Side-chain replacements in an antibody against an AsnC/Lrp protein

The starting design was an antibody Fv set against a transcription regulator AsnC/Lrp ligand binding domain-containing protein from Nitrososphaerota.

Target sequence: MAEAFVLINCEIGSEEYVIEKLNLIAEVIEVHGTFGAYDILAKVEADNVETIRETITWKIRKIEKIRSTLTLMGIEGQT

Starting design: VH: QITLKESGPTLVKPTQTLTLTCTFSGFSLSKSVNRVSWIRQPPGKALEWLASILSSDKKKYNPSLKSRLTVTKDTSKNQVVLTMTNMDPVDTATYYCARGLNSKIDYWGQGTLVTVSS VL: DIQMTQSPSSLSTSVGDRVTITCRASQDIGKYLAWYQQKPGKAPKLLIYDASKLHSGVASRFSGSGSGTDFTFTISSLQPEDVATYFCQQYFLFPLTFGQGTKLEIK

Predicted complex (target, then binder):
């Protein structure tokens, strides 16, 4: 198992829309609205790092109204 | 060896609430479990996804049935429980619990047929 | 919701024949499609995932191809034990959805 945390900035006023779309993605297991440098935090879980990268590229980044993303890859066992 | 087994009533009257239990063997739910899903199949018809509980304990429900479904996890008993309210004869189906990664499903229970009739 | 449409709904053919089943998604789902086999009275069994990858322990006569909206499942040479219903499932987005199935019989 691999996991990643994706920090997301979106267009002003579009946070609920982006959260709704994120919650439809099978690999996205948590979605949190945030206040600060980023608008949304998404936790992604998959078999391997390749699948995580594919989810971010082909599912998350395809959501309209996203301005930028930053991916933090999880280190197994550091929790 | 990982196994899943569905248990619960096989006959339910209309309007009653169905409670089904999925019991896991060969691994512990107290450890990270990828995903557990409930899927049903009416006789001779397509499979229909009902609900999933994710490794984060977040629950996902089929939107057409969301008001009738609750899924919970009991790690002390190594079980996942599905509750479906207001049963109707059209809900007659074989109910499966299943485990899978990334929502592809690689372990299925044997299924339990639930008949809803007066 | 993403609808999955299979064809044909049933198929009767001979041992040794090549079998082809198609699945069409109502929108682009990339490669996020699985194929299952379900024998009468039994739970489904995963055969193919990510459109074309063979699941562990599955016979090499089974294969899958396609991406986007059009997918194909093939049995290169039908065996007697392959009598079953076959169906696709998308896992691109929730709600997870399945094709209606293709019942395969031997003449």
């Amino acid at each position: 198992m691999a996991e990643a945390f994706v920090l997301i900035n979106c267009e002003i006023g579009s946070e609920e829309y982006v959260i709704e779309k994120l919650n439809l993605i099978a690999e996205v297991i948590e979605v949190h609205g945030t206040f600060g440098a980023y608008d949304i935090l998404a936790k992604v879980e998959a078999d391997n790092v390749e699948t995580i990268r594919e989810t971010i590229t082909w599912k998350i980044r395809k959501i309209e109204k996203i301005r930028s993303t930053l991916t933090l890859m999880g280190i197994e066992g550091q929790t | 060896q990982i196994t899943l087994k569905e248990s619960g009533p096989t006959l339910v009257k209309p309007t009653q609430t169905l409670t089904l239990t999925c019991t896991f063997s060969g691994f512990s739910l107290s450890k990270s479990v990828n995903r557990v899903s409930w899927i049903r199949q009416p006789p001779g018809k397509a499979l229909e996804w009902l609900a999933s509980i994710l490794s984060s304990d977040k629950k996902k429900y089929n939107p057409s049935l969301k008001s009738r479904l609750t899924v919970t996890k009991d790690t002390s008993k190594n079980q996942v429980v599905l509750t479906m309210t207001n049963m109707d004869p059209v809900d007659t189906a074989t109910y499966y619990c299943a485990r899978g990664l990334n929502s592809k499903i690689d372990y299925w229970g044997q299924g339990t047929l639930v008949t809803v009739s007066s | 919701d993403i609808q999955m449409t299979q064809s044909p709904s049933s198929l009767s053919t001979s041992v040794g024949d090549r079998v082809t089943i198609t699945c069409r998604a109502s929108q682009d789902i990339g490669k996020y499609l699985a194929w299952y086999q379900q024998k009468p009275g039994k739970a489904p069994k995963l055969l193919i995932y990510d459109a074309s990858k063979l699941h562990s322990g599955v016979a090499s006569r089974f294969s899958g191809s396609g991406s986007g909206t059009d997918f194909t499942f093939t049995i290169s040479s039908l065996q007697p034990e392959d009598v079953a219903t076959y169906f696709c499932q998308q896992y691109f987005l929730f709600p997870l959805t399945f094709g209606q199935g293709t019942k395969l019989e031997i003449k």

Numbering runs sequentially along each chain, and antibody residues are marked heavy or light. Both chains met the target stretch from Asn23 to Ile29, where heavy Arg35, Ser56 and Lys60 and light Phe94 made hydrogen bonds to the backbone. Salt bridges joined heavy Lys104 to target Asp47 and light Lys31 to target Glu54. All structures were predicted, and each outcome came from comparing modelled interfaces, not from measurement.

Heavy p.Ser56Trp, in CDR-H2, was predicted to bind more weakly than the starting design. Serine had hydrogen-bonded to the backbone of target Ile29 and rested against Ile29 and Glu30. Tryptophan only grazed the target, and heavy Leu54 lost its contact with target Ile29, suggesting that the large ring fitted poorly.

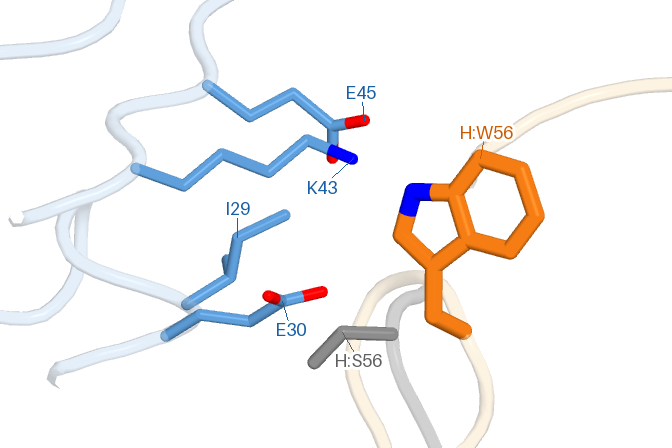
Heavy p.Ser56Trp is shown with the old side chain gray, the new one orange, and target Ile29, Glu30, Lys43 and Glu45 blue. The close-ups each come from a single predicted structure, whose polar contacts are dashed; the discussion ignores those that don't recur across predictions.

Heavy p.Lys60Val with light p.Phe92Val left predicted binding about the same, so the starting design remained the current lead. Heavy Val60 lost lysine's bond to the backbone of target Asn23, but heavy Lys58 took it over. Light Val92 stayed against target Lys59 while its backbone bond moved to target Ala26. These exchanges may have cancelled out.

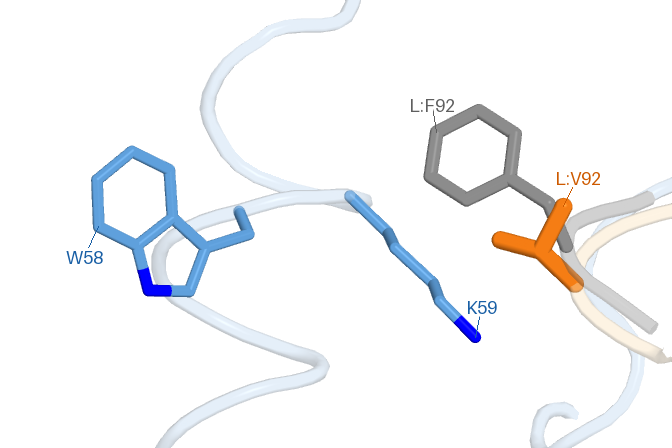
Light p.Phe92Val appears beside target Trp58 and Lys59.

Heavy p.Leu29Phe made no appreciable difference to modelled binding. Neither side chain at this CDR-H1 position held a steady target contact. Heavy Lys31 reached target Met1, perhaps offsetting contacts lost by heavy Ser55 and Ser56.

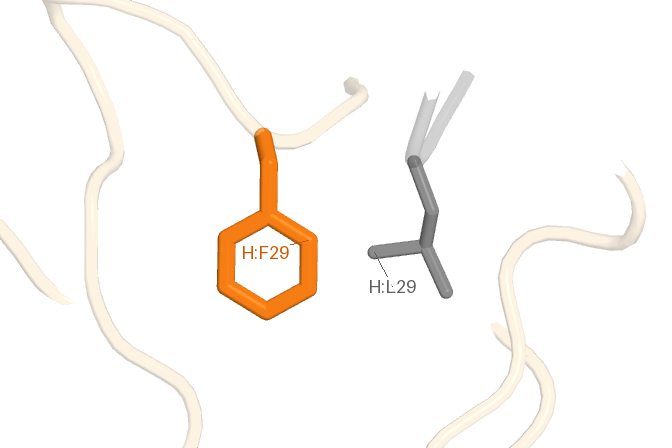
Heavy p.Leu29Phe is shown with the old binder overlaid on the new pose and no target residue nearby.

A variant combining heavy p.Asn34Ile and p.Asn102Gly was expected to bind about as well as the current lead. Heavy residue 34 stayed off the target, while glycine in CDR-H3 gave up asparagine's packing against target Ala46. A new contact between heavy Val33 and target Glu45 may have compensated.

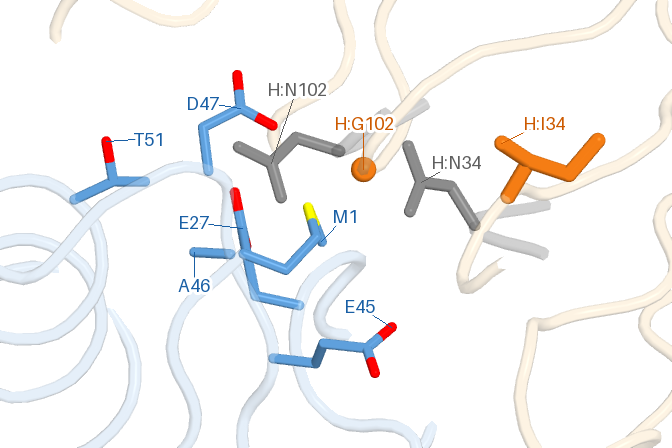
Heavy p.Asn102Gly and p.Asn34Ile appear with target residues including Glu45, Ala46 and Asp47.

Heavy p.Asn34His was predicted to destabilize the complex. Histidine made no steady contact either, so the effect was probably indirect. Heavy Ser55 lost its bond to target Glu45, and light Asp50 came near target Glu54, bringing two negative charges together.

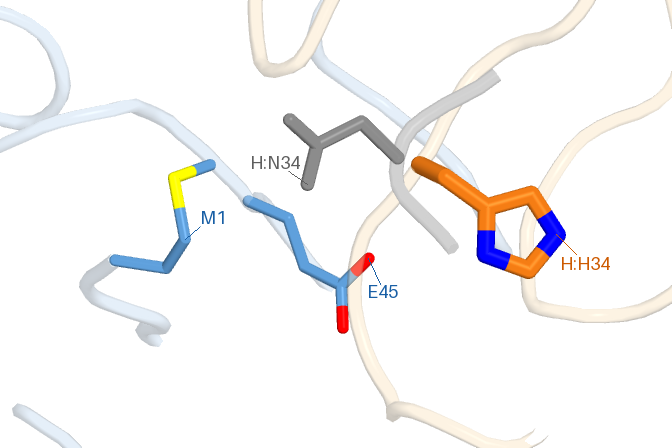
Heavy p.Asn34His is drawn with target Met1 and Glu45.

With light p.Phe94Arg, the antibody was less likely to bind, by the model. This CDR-L3 phenylalanine had lain against target Leu24 and Ala26, with a backbone bond to Leu24. A charged side chain plausibly suits that nonpolar patch poorly, but the variant could not be placed reliably, leaving its contacts uncertain.

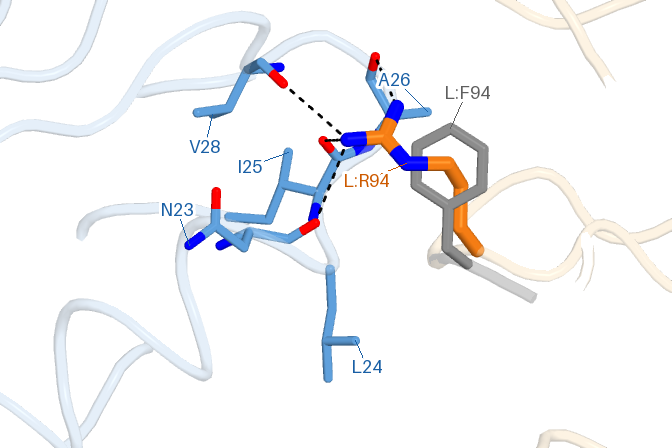
Light p.Phe94Arg is shown near target Asn23, Leu24, Ile25 and Ala26.

Light p.Lys31Arg was predicted to leave the complex about as stable as before. Arginine preserved the salt bridge from CDR-L1 to target Glu54, so either positive side chain seemed to serve. No replacement had yet been kept.

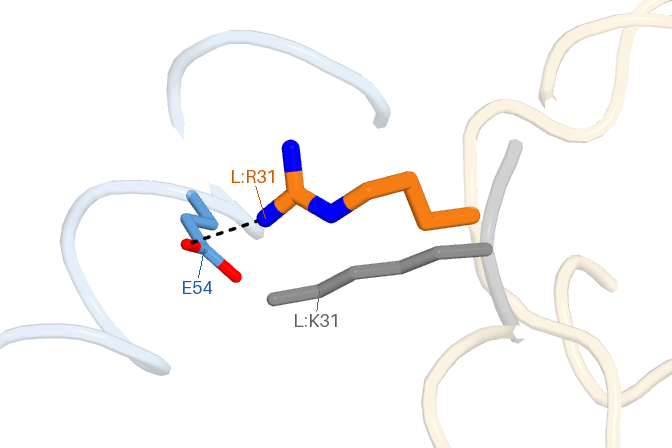
Light p.Lys31Arg appears with target Glu54.

Heavy p.Ser103Met with light p.Gly30Leu was predicted to bind more tightly and became the current lead. Leucine supplied a nonpolar surface against target Trp58, which glycine had not reached. Methionine, like serine, only brushed target Ala26, while heavy Arg35 gained a salt bridge and a backbone bond to target Glu45. The leucine contact is a plausible explanation, but neither replacement was tested alone.

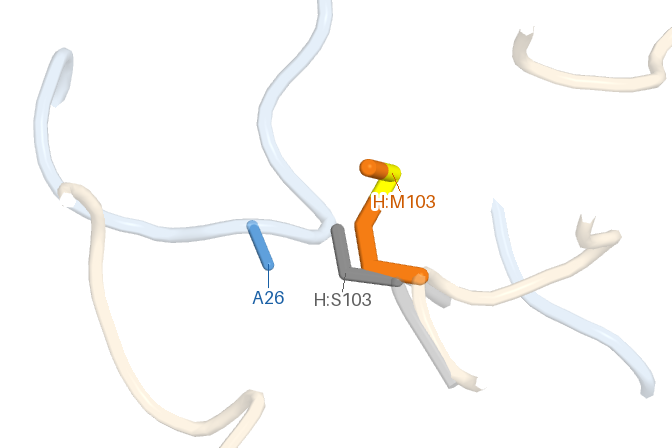
Heavy p.Ser103Met is drawn beside target Ala26.

The variant carrying heavy p.Arg35Trp and light p.Phe94Trp was expected to be a much weaker binder. Light Trp94 kept phenylalanine's contacts. Heavy Trp35, however, lost arginine's bonds to the backbone of target Ala26 and Glu45 and its salt bridge, and heavy Ser55 and Ser56 lost their bonds too. This suggests a disrupted polar network, although the light replacement may also have contributed.

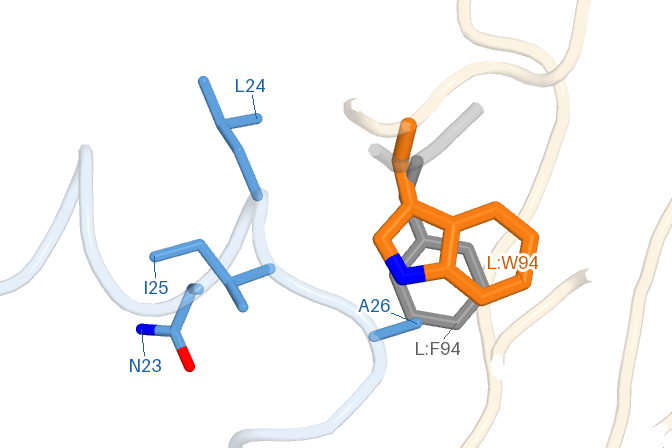
Light p.Phe94Trp is shown with target Asn23, Leu24, Ile25 and Ala26.

Heavy p.Leu54Tyr was predicted to stabilize the complex and was carried forward. Tyrosine retained leucine's packing against target Ile29, added packing against Ala26 and hydrogen-bonded to that residue's backbone. A ring tipped with a hydroxyl seems suited to this mix of nonpolar side chains and accessible backbone. The gains apparently outweighed the loss of bonds from heavy Arg35 and Ser55 to target Glu45.

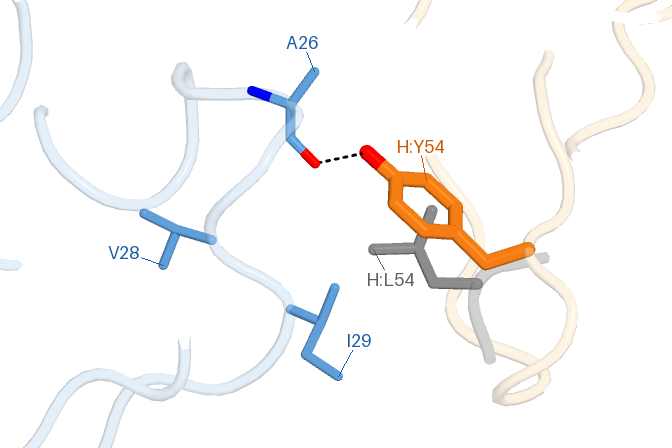
Heavy p.Leu54Tyr appears with target Ala26, Val28 and Ile29.

Together, heavy p.Lys31Glu and p.Ser56Phe gave weaker predicted binding. Neither position had a steady target contact in the current lead or the variant, so direct contacts do not explain the result. Elsewhere, heavy Val33 parted from target Ala46 and Asp47, hinting at a shifted fit.

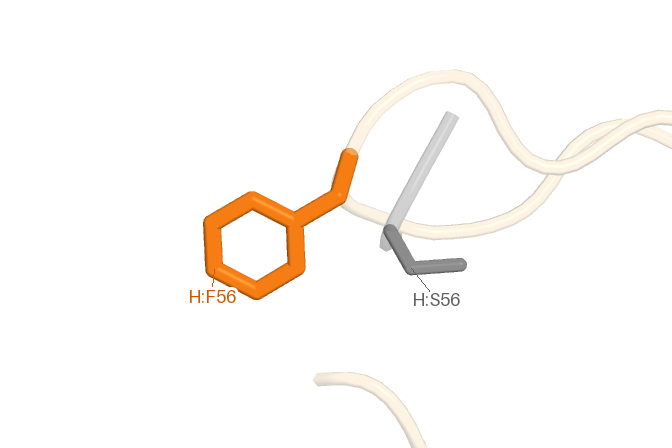
Heavy p.Ser56Phe is shown with the old binder superimposed on the new pose and no target residue within range.

Pairing heavy p.Asn102Gly with light p.Lys31Arg made binding less likely, by the model. Arginine again kept the bridge to target Glu54, but heavy Asn102 now had a hydrogen bond to target Asp47, which glycine lost. Both replacements had been tolerated earlier, so their cost may depend on the surrounding interface.

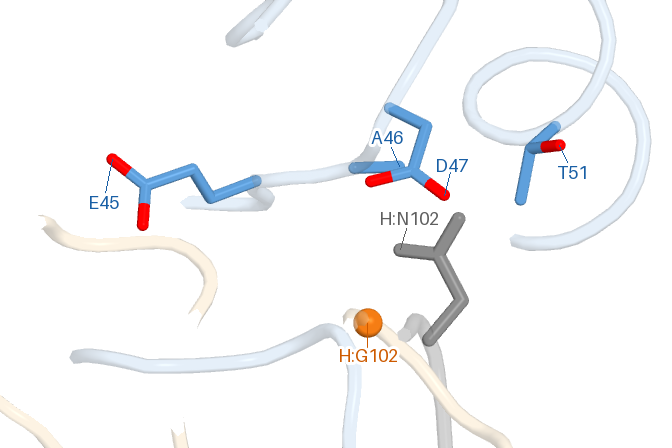
Heavy p.Asn102Gly is drawn with target Glu45, Ala46, Asp47 and Thr51.

Heavy p.Ser56Asn with light p.Phe94Leu was expected to be a stronger binder, and both joined the current lead. Asparagine restored the bond to the backbone of target Ile29 that serine had by then lost, while leucine preserved the contacts with target Leu24 and Ala26. Heavy Lys60 also gained bonds to the backbone of target Ile25 and Val28. This richer bonding may explain the gain, which cannot be assigned to either replacement alone.

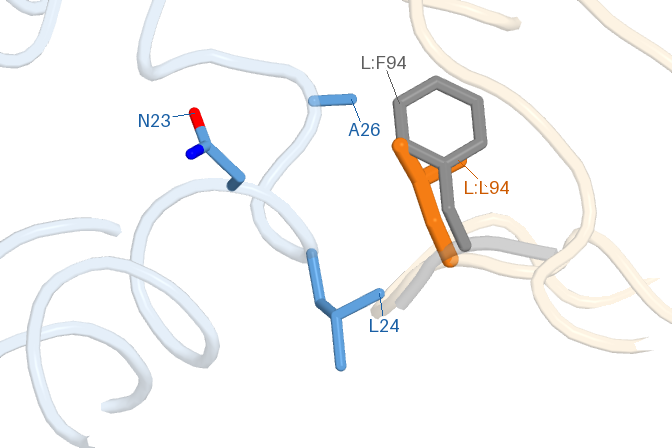
Light p.Phe94Leu appears beside target Asn23, Leu24 and Ala26.

Heavy p.Lys58Leu with light p.Tyr91Gln was predicted to destabilize the complex. Leucine traded lysine's hydrogen bond to target Asn23 for packing against Ile29, while light residue 91 only skimmed target Lys59 in either form. The trade may have been unfavorable, though losing the tyrosine ring could also have mattered.

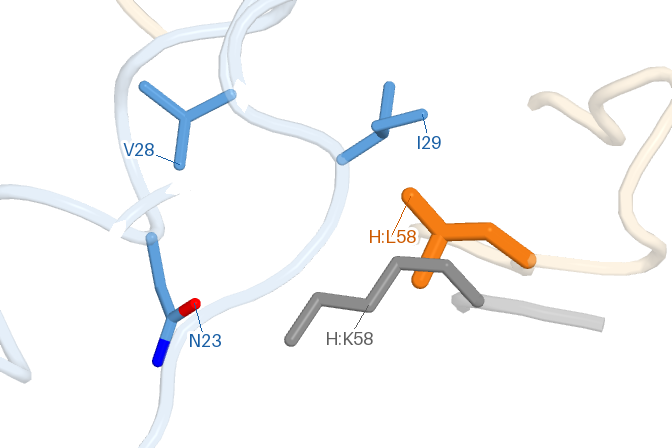
Heavy p.Lys58Leu is shown with target Asn23, Val28 and Ile29.

The heavy p.Ser32Asp variant was predicted to bind more weakly. Serine had lightly touched target Met1 and Glu45, whereas aspartate held no steady contact. Repulsion from that glutamate is a possible cause.

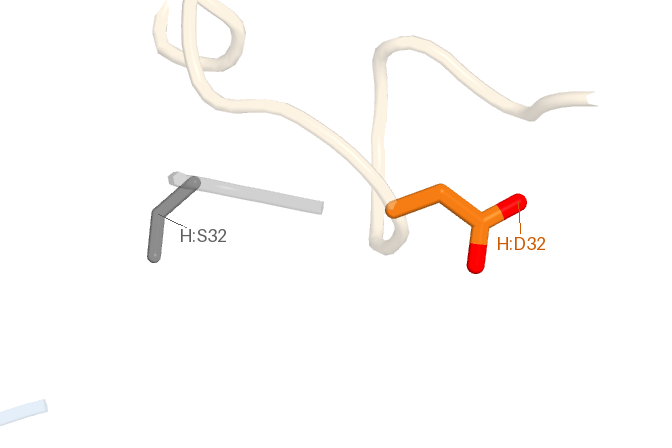
Heavy p.Ser32Asp is shown with the old binder placed on the new pose and no target residue close enough to draw.

Heavy p.Lys60His was expected to give a weaker binder. Lysine had bonded to the backbone of target Asn23, Ile25 and Val28, and histidine kept only the Asn23 bond. The shorter, stiffer side chain probably could not match lysine's flexible reach and multiple hydrogen-bond donors.

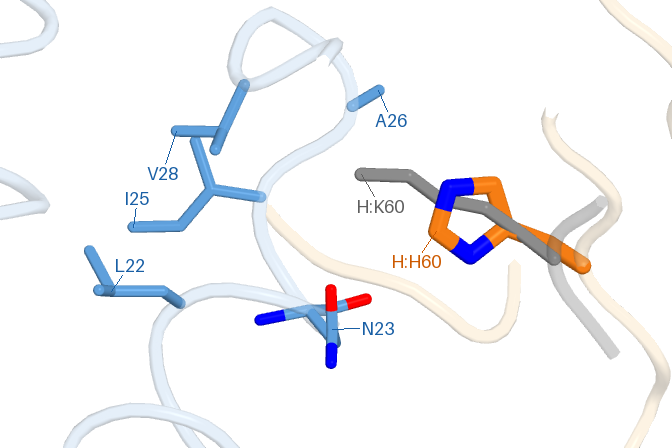
Heavy p.Lys60His appears with target residues including Asn23, Ile25 and Val28.

Heavy p.Ser32Arg with heavy p.Met103Thr left predicted binding essentially unchanged and was not kept. Arginine turned a faint contact into salt bridges with target Glu3 and Glu45. Threonine lay against target Glu27, whereas methionine had by then settled against Ala26. The replacements may have offset each other, or the bridges may have added little.

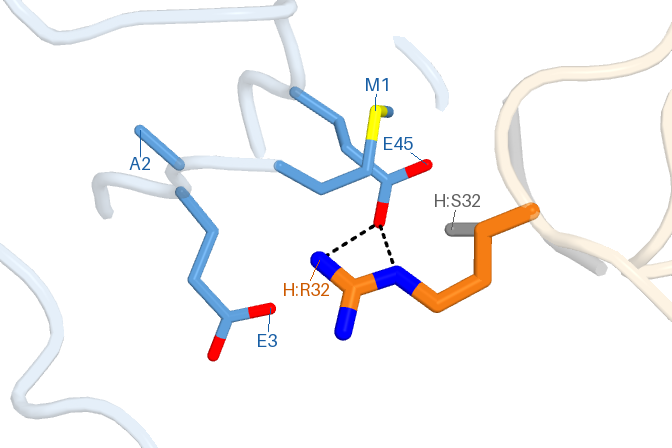
Heavy p.Ser32Arg is drawn with target Met1, Ala2, Glu3 and Glu45.

The best design overall carried heavy p.Leu54Tyr, p.Ser56Asn and p.Ser103Met with light p.Gly30Leu and p.Phe94Leu. It was predicted to bind far more tightly than the start, with a confidently modelled interface.

Final design: VH: QITLKESGPTLVKPTQTLTLTCTFSGFSLSKSVNRVSWIRQPPGKALEWLASIYSNDKKKYNPSLKSRLTVTKDTSKNQVVLTMTNMDPVDTATYYCARGLNMKIDYWGQGTLVTVSS VL: DIQMTQSPSSLSTSVGDRVTITCRASQDILKYLAWYQQKPGKAPKLLIYDASKLHSGVASRFSGSGSGTDFTFTISSLQPEDVATYFCQQYFLLPLTFGQGTKLEIK

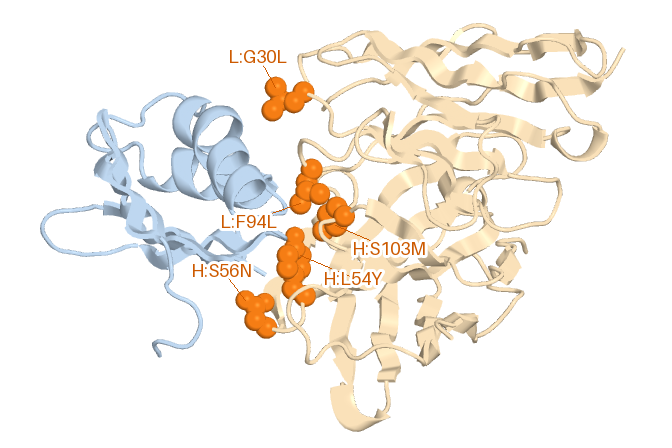
The whole final complex shows the target pale blue, the binder pale orange and the side chains changed from the start as orange spheres.

Taken together, the predictions favored a binder that hydrogen-bonds along the target stretch from Asn23 to Ile29, mostly to its backbone. This called for tyrosine at heavy 54, a compact polar residue such as asparagine at heavy 56, and long lysines at heavy 58 and 60. Around them, the favored design placed nonpolar side chains: light Leu94 against target Leu24 and Ala26, heavy Met103 against target Ala26, and light Leu30 and Phe92 against target Trp58. Polar heavy Asn102 and positive heavy Lys104 held target Asp47. Several of these preferences rested on paired replacements or on contacts alone.

The predictions disfavored bulky aromatics at heavy 56, histidine at heavy 34 or 60, a negative charge at heavy 32 and arginine at light 94. Paired variants also argued against stripping the polar side chains from heavy 35, 58 or 102 while they were bonded to the target.